User: A glutamate projects from a helix of this target, a DUF3006 family protein from Adlercreutzia, amid charged and nonpolar neighbors. How does a nanobody engage that surface?

Target: MVLWGNIHGMDETNIIRDTLLEELERNERSQVIYAREIAVLPRGSVTVRMRAGHPYCYLKFREGDKVITQYVGPEEKVGDELRGNVERRRSLQDVLKRLRREHAFIEKALGRKHEA

Starting nanobody: QVQLVESGGGLVQPGGSLRLSCAASGFTILEFTMGWYRQAPGKQRELVARFSVLRPADYADSVKGRFTISGDNAKNTVYLQMNSLKPEDTAVYYCNAVSILRSSRGERPDYWGQGTQVTVSS

Computed backbone of the complex, before any changes:
């Protein structure tokens, strides 16, 4: 009946499109959440240097064209936590990469390009 | 209250460099597609560069290799580093922010700064 909107005009394409739009929004929300967590975790790789027989932890990362080496603390004090956080950051980056691939797939299925 | 404040514009000789800044308040830049647009007199506003957590930086062909967009989440500020400037780069440069997420009304909030003039004199 046409008077109640598009009951007969609603087809599987509209329902599928609405579902894909919902999945796109959930994907975008997830990417923002992961990006926020990544932003507060230590970037780079852990390097341990011996000084006077004692090990010390450093973070090594690239900023532009420069390589930065940043002191963190004594190995016995910060080493396990630092390595755990660096690994968690890498794990979250892998999840974000997967979400970006899924996002691109959903956009293609919707026939969309360059949406904000 | 949302605000985008551009700075860093000015007069520069061809081949010179400038760094534009866009300080954002009222929202976090991480949740937005951030971009720079420019408008020369008598011309339409055009995209220069944009990026978000969803997509890597995208540049106009005319500025690729010369301009770099970047962000500092701690300062909630976006930058445009402009190198090897040409007279054709003369324009008012505008900071733009478009929400990655839709509002409850289905819209993506979209904000503009007031612009900063860049003049490259030959």
């Amino acid at each position: 009946m046409v008077l109640w909107g598009n009951i007969h005009g609603m087809d599987e394409t509209n329902i599928i499109r609405d579902t894909l739009l919902e999945e796109l929004e959930r994907n975008e929300r997830s990417q923002v959440i992961y990006a926020r967590e990544i932003a507060v975790l230590p970037r780079g790789s852990v390097t341990v240097r011996m000084r006077a027989g004692h090990p010390y932890c450093y973070l090594k990362f690239r900023e532009g064209d420069k390589v930065i080496t940043q002191y963190v603390g004594p190995e016995e004090k910060v080493g396990d936590e630092l390595r755990g956080n660096v690994e968690r950051r890498r794990s979250l980056q892998d999840v974000l990469k997967r979400l970006r691939r899924e996002h691109a797939f959903i956009e293609k299925a919707l026939g969309r390009k360059h949406e904000a | 209250q949302v605000q985008l404040v551009e700075s860093g514009g000015g007069l520069v000789q061809p081949g010179g460099s400038l760094r534009l800044s866009c300080a954002a308040s009222g929202f976090t830049i991480l949740e937005f597609t951030m971009g720079w647009y420019r408008q020369a007199p008598g011309k339409q506003r055009e995209l220069v560069a944009r990026f978000s957590v969803l997509r890597p930086a995208d540049y106009a062909d005319s500025v690729k290799g010369r301009f770099t967009i970047s962000g500092d989440n701690a300062k909630n500020t976006v930058y445009l580093q402009m190198n090897s400037l040409k007279p054709e780069d003369t324009a008012v440069y505008y900071c733009n922010a478009v929400s990655i997420l839709r509002s409850s009304r289905g819209e993506r909030p979209d904000y503009w700064g007031q612009g900063t003039q860049v003049t490259v004199s030959s």

Expert: That glutamate is the target's E28, which forms a salt bridge with the binder's R108 and touches its L54 and L101. Numbering is sequential along each chain, not by an antibody scheme. All structures and binding outcomes here are computed rather than measured. Each variant is compared with its parent, the best design so far.

User: Does I100→L, in the binder's CDR3, hurt or help binding?

Expert: It hurts badly in the prediction. I100 rests against the target's V32, but with leucine no reliable complex emerges. Isoleucine's branching near the backbone may matter for fit or loop shape.

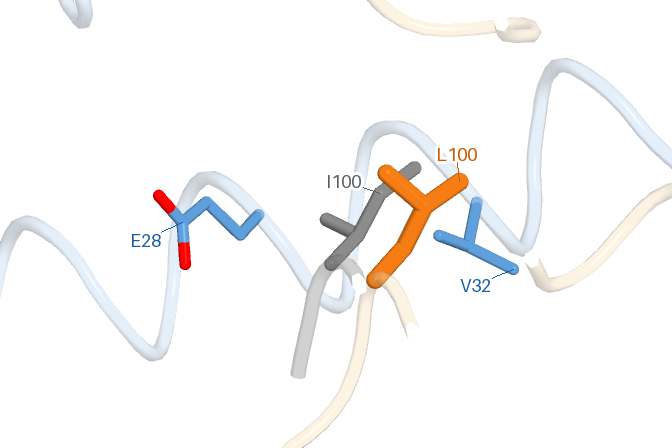
I100→L near the target's E28 and V32, with the old side chain gray, the new one orange and target residues blue. In every panel, a dashed line is a polar contact in that particular model; the text counts only contacts that most of the models share.

User: Do L101→I and S104→T, both in CDR3, disrupt association?

Expert: No, predicted association is promoted, and this becomes the parent. I101 keeps leucine's contacts with the target's E28 and R29 and adds E25 and V32, while T104 newly touches E25. The pose shifts: the binder's R102 gains packing on L24 and a backbone hydrogen bond to E28, its L54 gains one to the target's R100, and its E31 loses a salt bridge to R36. Neither edit can yet take sole credit.

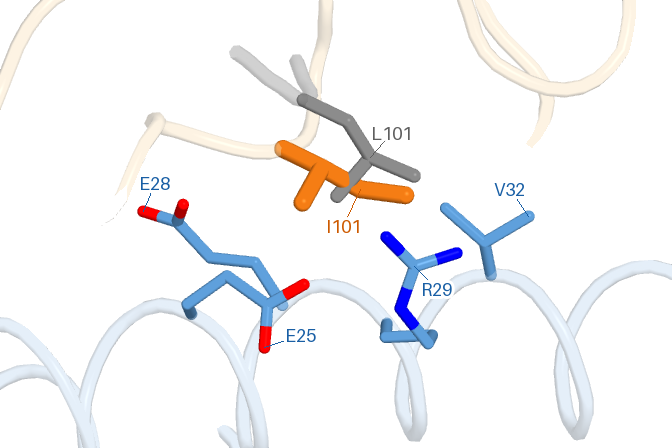
L101→I with the target's E25, E28, R29 and V32.

User: Does the I101→F variant show enhanced affinity over the parent?

Expert: No, predicted affinity is diminished. The ring misses the target's E25, and the pose shifts, costing the binder's R102 its L24 packing and backbone bond. Phenylalanine may be too bulky here.

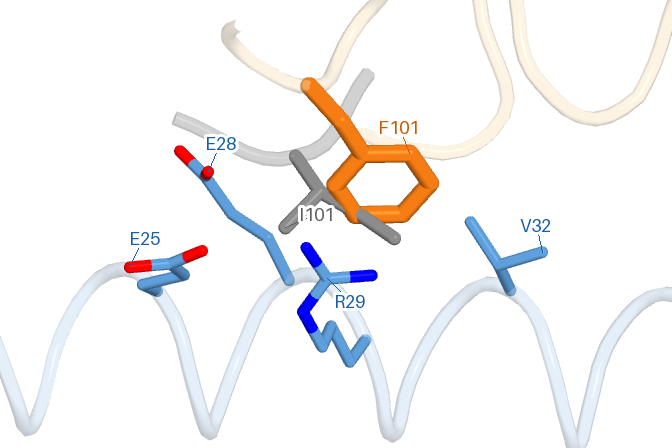
I101→F with the target's E25, E28, R29 and V32.

User: Does L54→K, in CDR2, hurt or help?

Expert: It is predicted to hurt severely. Leucine packs against the target's Q31 and bonds through its backbone to R100, whereas lysine yields no dependable pose. A positive charge near that arginine may be unwelcome.

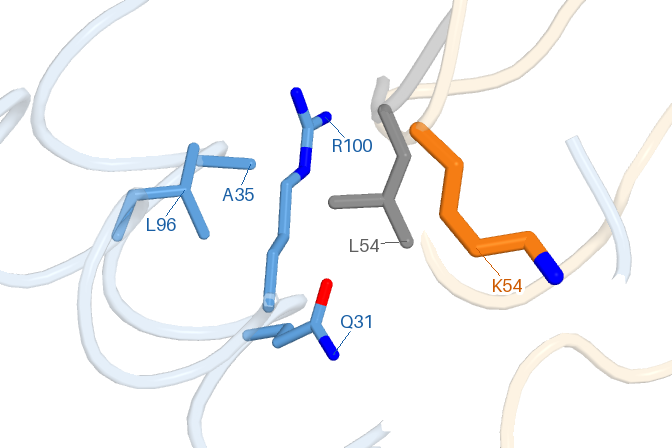
L54→K laid onto the parent's pose, with the target's Q31, A35, L96 and R100.

User: Does I101→E disrupt association?

Expert: Yes, heavily, in the model. The pose moves, and of isoleucine's partners only the target's R29 remains. Nearby E25 and E28 probably repel the new carboxylate.

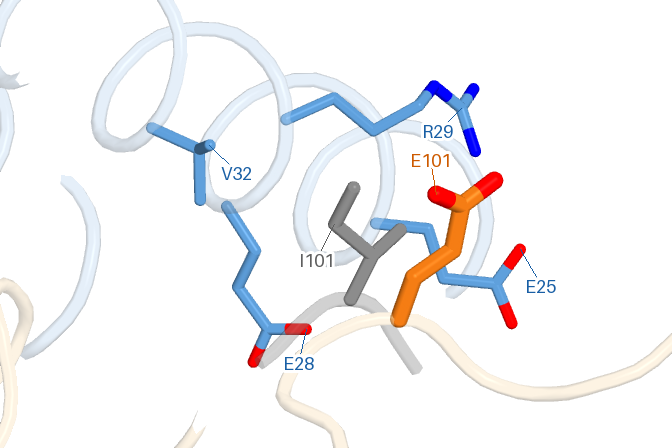
I101→E with the target's E25, E28, R29 and V32.

User: Does R108→V, in CDR3, enhance affinity?

Expert: No, predicted affinity falls sharply, and the binder cannot be placed with confidence. Short, neutral valine cannot replace the salt bridge to the target's E28, which suggests that this pairing anchors the loop.

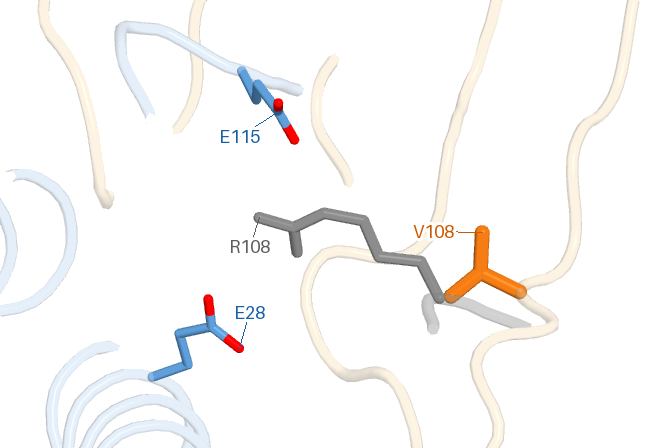
R108→V with the target's E28 and E115.

User: Does L54→Y hurt or help?

Expert: It hurts greatly in the prediction, leaving no trustworthy pose. A large, rigid ring may not suit leucine's place against the target's Q31.

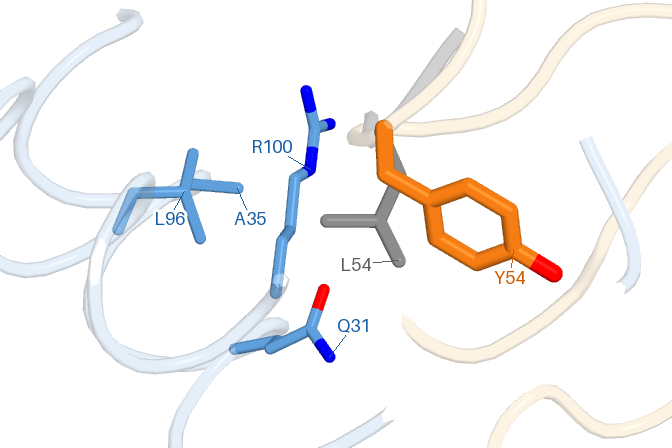
L54→Y laid onto the parent's pose, with the target's Q31, A35, L96 and R100.

User: Does T28→D, in the binder's CDR1, disrupt association?

Expert: No, modelled association improves, and the edit is carried forward. Threonine has no steady partner, while aspartate forms a salt bridge with the target's R36. The gain likely comes from pairing that charge without sacrificing other contacts.

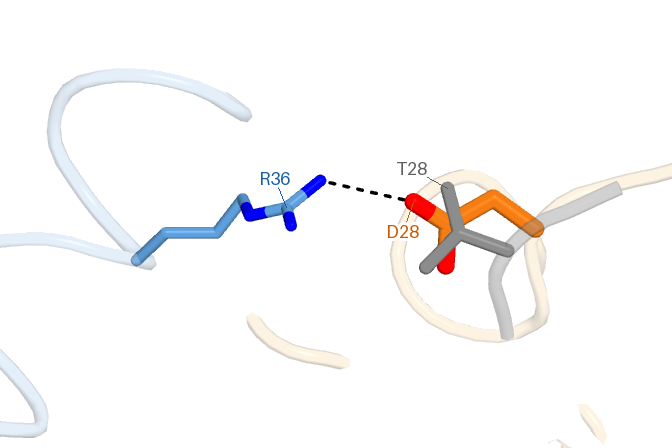
T28→D with the target's R36.

User: Does L54→R show enhanced affinity?

Expert: No, predicted affinity is greatly diminished. Arginine keeps the backbone bond to the target's R100 and both packs and hydrogen-bonds with Q31 and H103, though the binder's T104 leaves E25. The contacts do not explain so large a drop; charge repulsion from R100 might contribute.

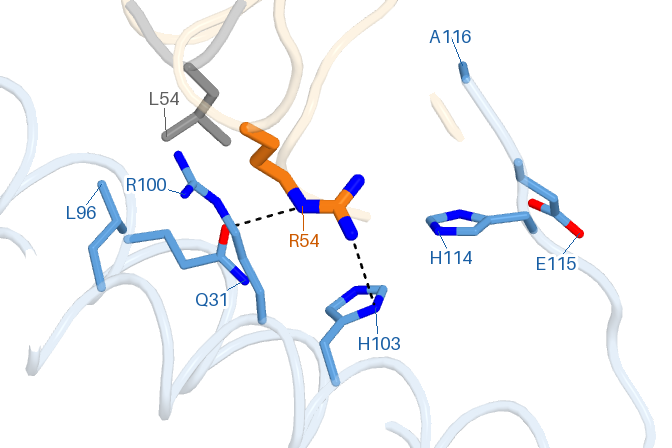
L54→R with target residues including Q31, R100 and H103.

User: Does L54→F hurt or help?

Expert: It is predicted to hurt a great deal. The ring extends packing from the target's Q31 to V32, A35 and L96, but the backbone bond to R100 disappears. The extra bulk may displace the loop.

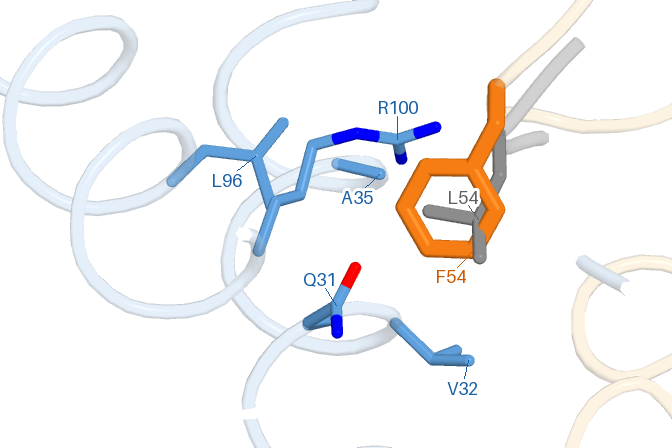
L54→F with the target's Q31, V32, A35, L96 and R100.

User: Does going back with I101→L disrupt association?

Expert: Yes, computed association weakens. Leucine loses the target's E25 and V32, the pose shifts, and the backbone bonds of the binder's L54 and R102 go. Because T104 stays, this isolates isoleucine as a contributor to the earlier paired gain.

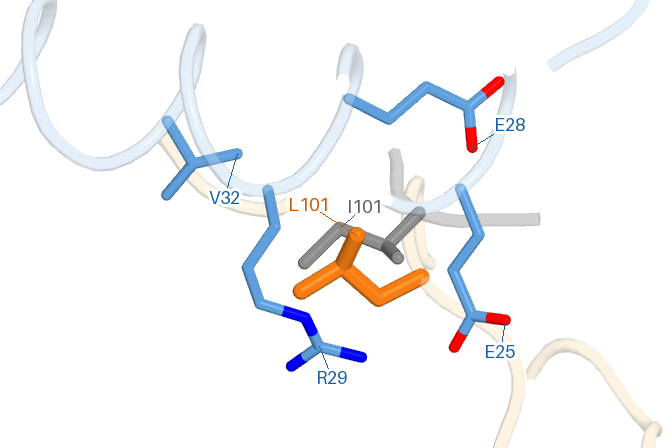
I101→L with the target's E25, E28, R29 and V32.

User: Does R102→N, in CDR3, enhance affinity?

Expert: No, it is predicted to be far lower. Asparagine still touches the target's E28 and keeps the backbone bond, but loses L24 packing and salt bridges to E28 and E107. In the shifted pose, the binder's I101 also leaves V32. The loss could reflect missing charge, missing nonpolar surface or both.

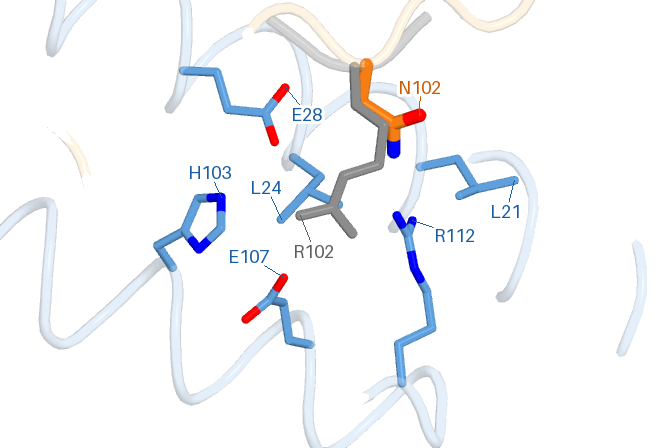
R102→N with target residues including L24, E28 and E107.

User: Do L30→S, in CDR1, and L54→S together hurt or help?

Expert: They hurt predicted binding. S30 trades packing on the target's R36 for a hydrogen bond, and S54 keeps the backbone bond to R100 but loses Q31. Reduced packing is a plausible cause, though the two edits cannot be separated.

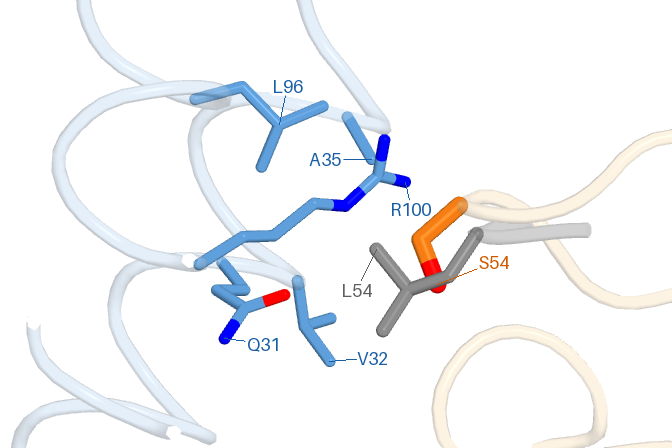
L54→S with the target's Q31, V32, A35, L96 and R100.

User: Do L54→P and the CDR3 edit G106→S disrupt association?

Expert: Yes, severely, with no credible complex predicted. Proline constrains the backbone that bonds to the target's R100, and serine replaces a flexible glycine that only grazes L21. Either could be responsible.

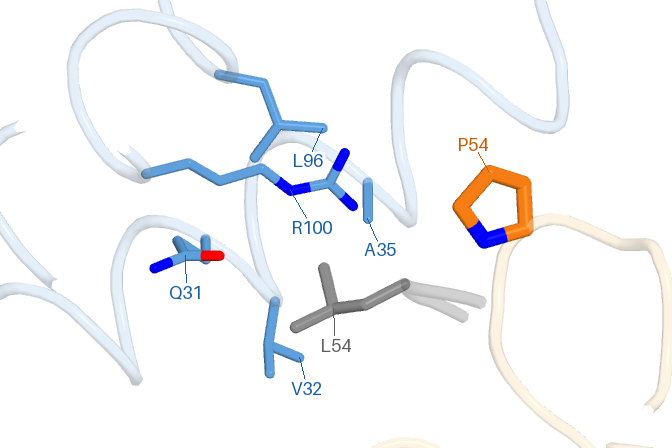
L54→P laid onto the parent's pose, with the target's Q31, V32, A35, L96 and R100.

User: Does L30→F show enhanced affinity?

Expert: No, predicted affinity is comparable, so the parent stays. Phenylalanine spreads from the target's R36 onto V32, A35 and A39, and the binder's E31 regains its salt bridge to R36. There seems to be room here, but the added contacts bring no clear benefit.

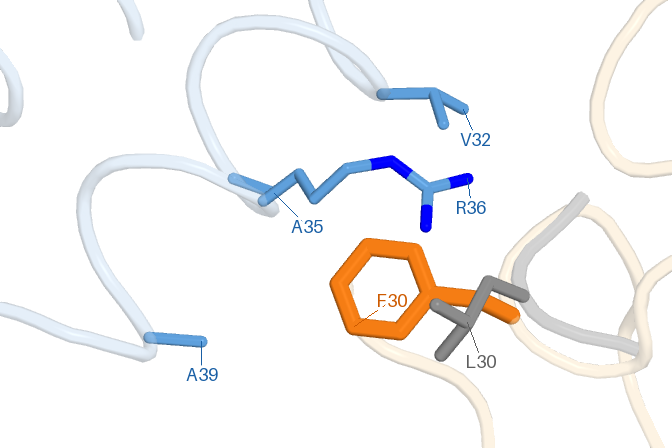
L30→F with the target's V32, A35, R36 and A39.

User: Does L54→Q hurt or help?

Expert: It hurts in the model. Glutamine preserves the backbone bond to the target's R100 but exchanges packing on Q31 for a hydrogen bond. That polar contact seems a poor substitute for leucine's nonpolar fit.

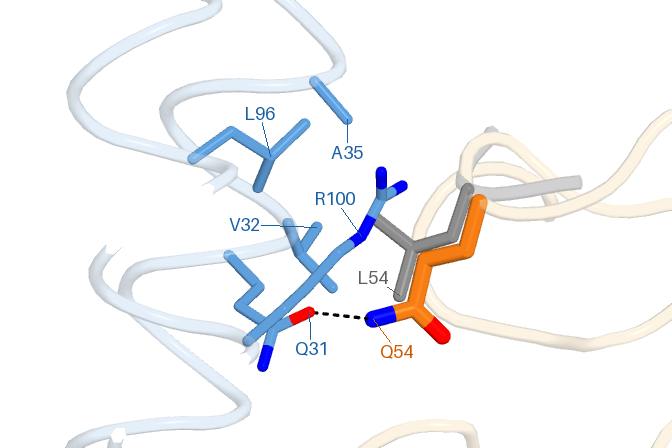
L54→Q with the target's Q31, V32, A35, L96 and R100.

User: Do I101→R and R108→Y disrupt association?

Expert: Yes, predicted association suffers greatly, and the pose is left uncertain. The variant gives up both isoleucine's fit along the target's helix and the salt bridge to E28, so the damage cannot be assigned to one edit.

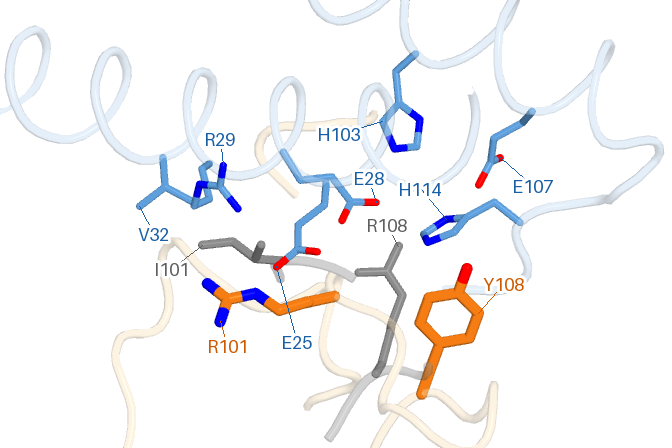
I101→R and R108→Y with target residues including E25, E28, R29 and V32.

User: Does R102→I show enhanced affinity?

Expert: Yes, predicted affinity is enhanced, making this the parent. Isoleucine forfeits arginine's salt bridges, but keeps the target's L24 and E28, including the backbone bond, and adds E25 and R112. The binder's V53 gains packing on R36, while its T104 leaves E25. Set beside asparagine, this suggests that position 102 needs nonpolar surface more than charge.

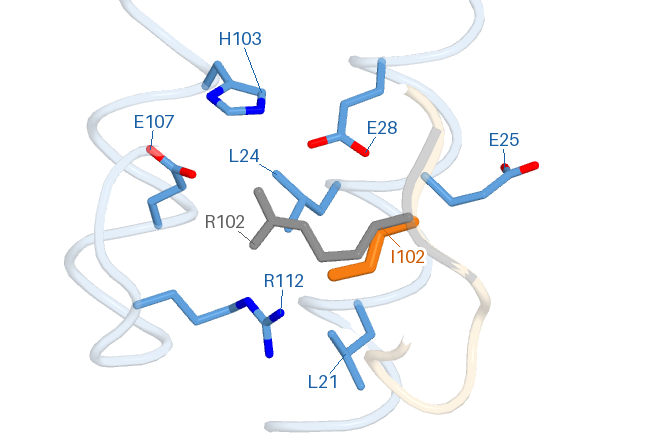
R102→I with target residues including L24, E25, E28 and R112.

User: Do S99→A and R105→K, both in CDR3, hurt or help?

Expert: Neither, by prediction, and the parent is kept. Alanine loses serine's faint contact with the target's A116, while lysine brushes L21, as arginine does, and also R17. Both positions appear peripheral.

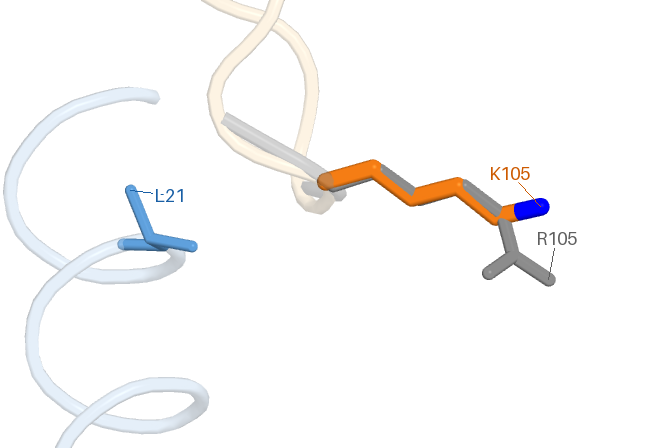
R105→K with the target's L21.

User: Which design comes out best?

Expert: The one carrying T28→D, L101→I, R102→I and S104→T. Its modelled interface is confident, and it is predicted to bind far better than the start.

Final nanobody: QVQLVESGGGLVQPGGSLRLSCAASGFDILEFTMGWYRQAPGKQRELVARFSVLRPADYADSVKGRFTISGDNAKNTVYLQMNSLKPEDTAVYYCNAVSIIISTRGERPDYWGQGTQVTVSS

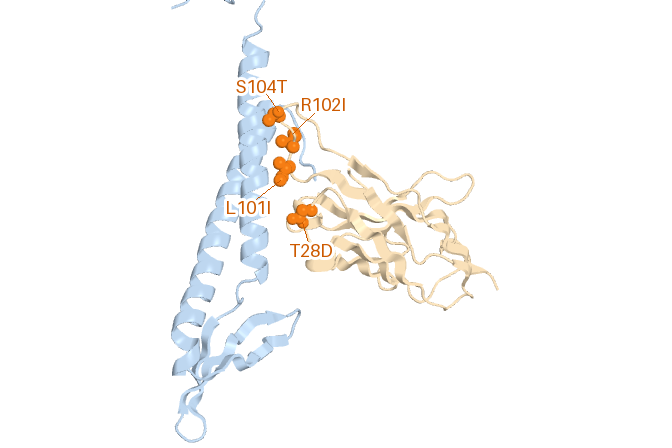
The final complex, with the target pale blue, the binder pale orange and side chains that differ from the start as orange spheres.

User: What does this target want from a binder?

Expert: The predictions favor isoleucines at binder positions 100, 101 and 102, covering the target's helix from L24 to V32. Even its charged residues serve as packing surfaces. They also favor two well-placed charges: the binder's R108, paired with E28 and finally E115 despite nearby R112, and its D28, paired with R36.

In CDR2, the binder's V53 lies against V32, A35 and R36, and position 54 prefers leucine, packed on Q31 with its backbone bonded to the target's R100. Binder position 30 accepts leucine or phenylalanine, while 99 and 105 tolerate the mild edits tried.

The models argue against aromatic, positive or polar replacements at binder position 54, leucine at 100 or 101, a ring or an acid at 101, a short polar side chain at 102, and removing the charge at 108. Extra contacts alone do not ensure better predicted binding.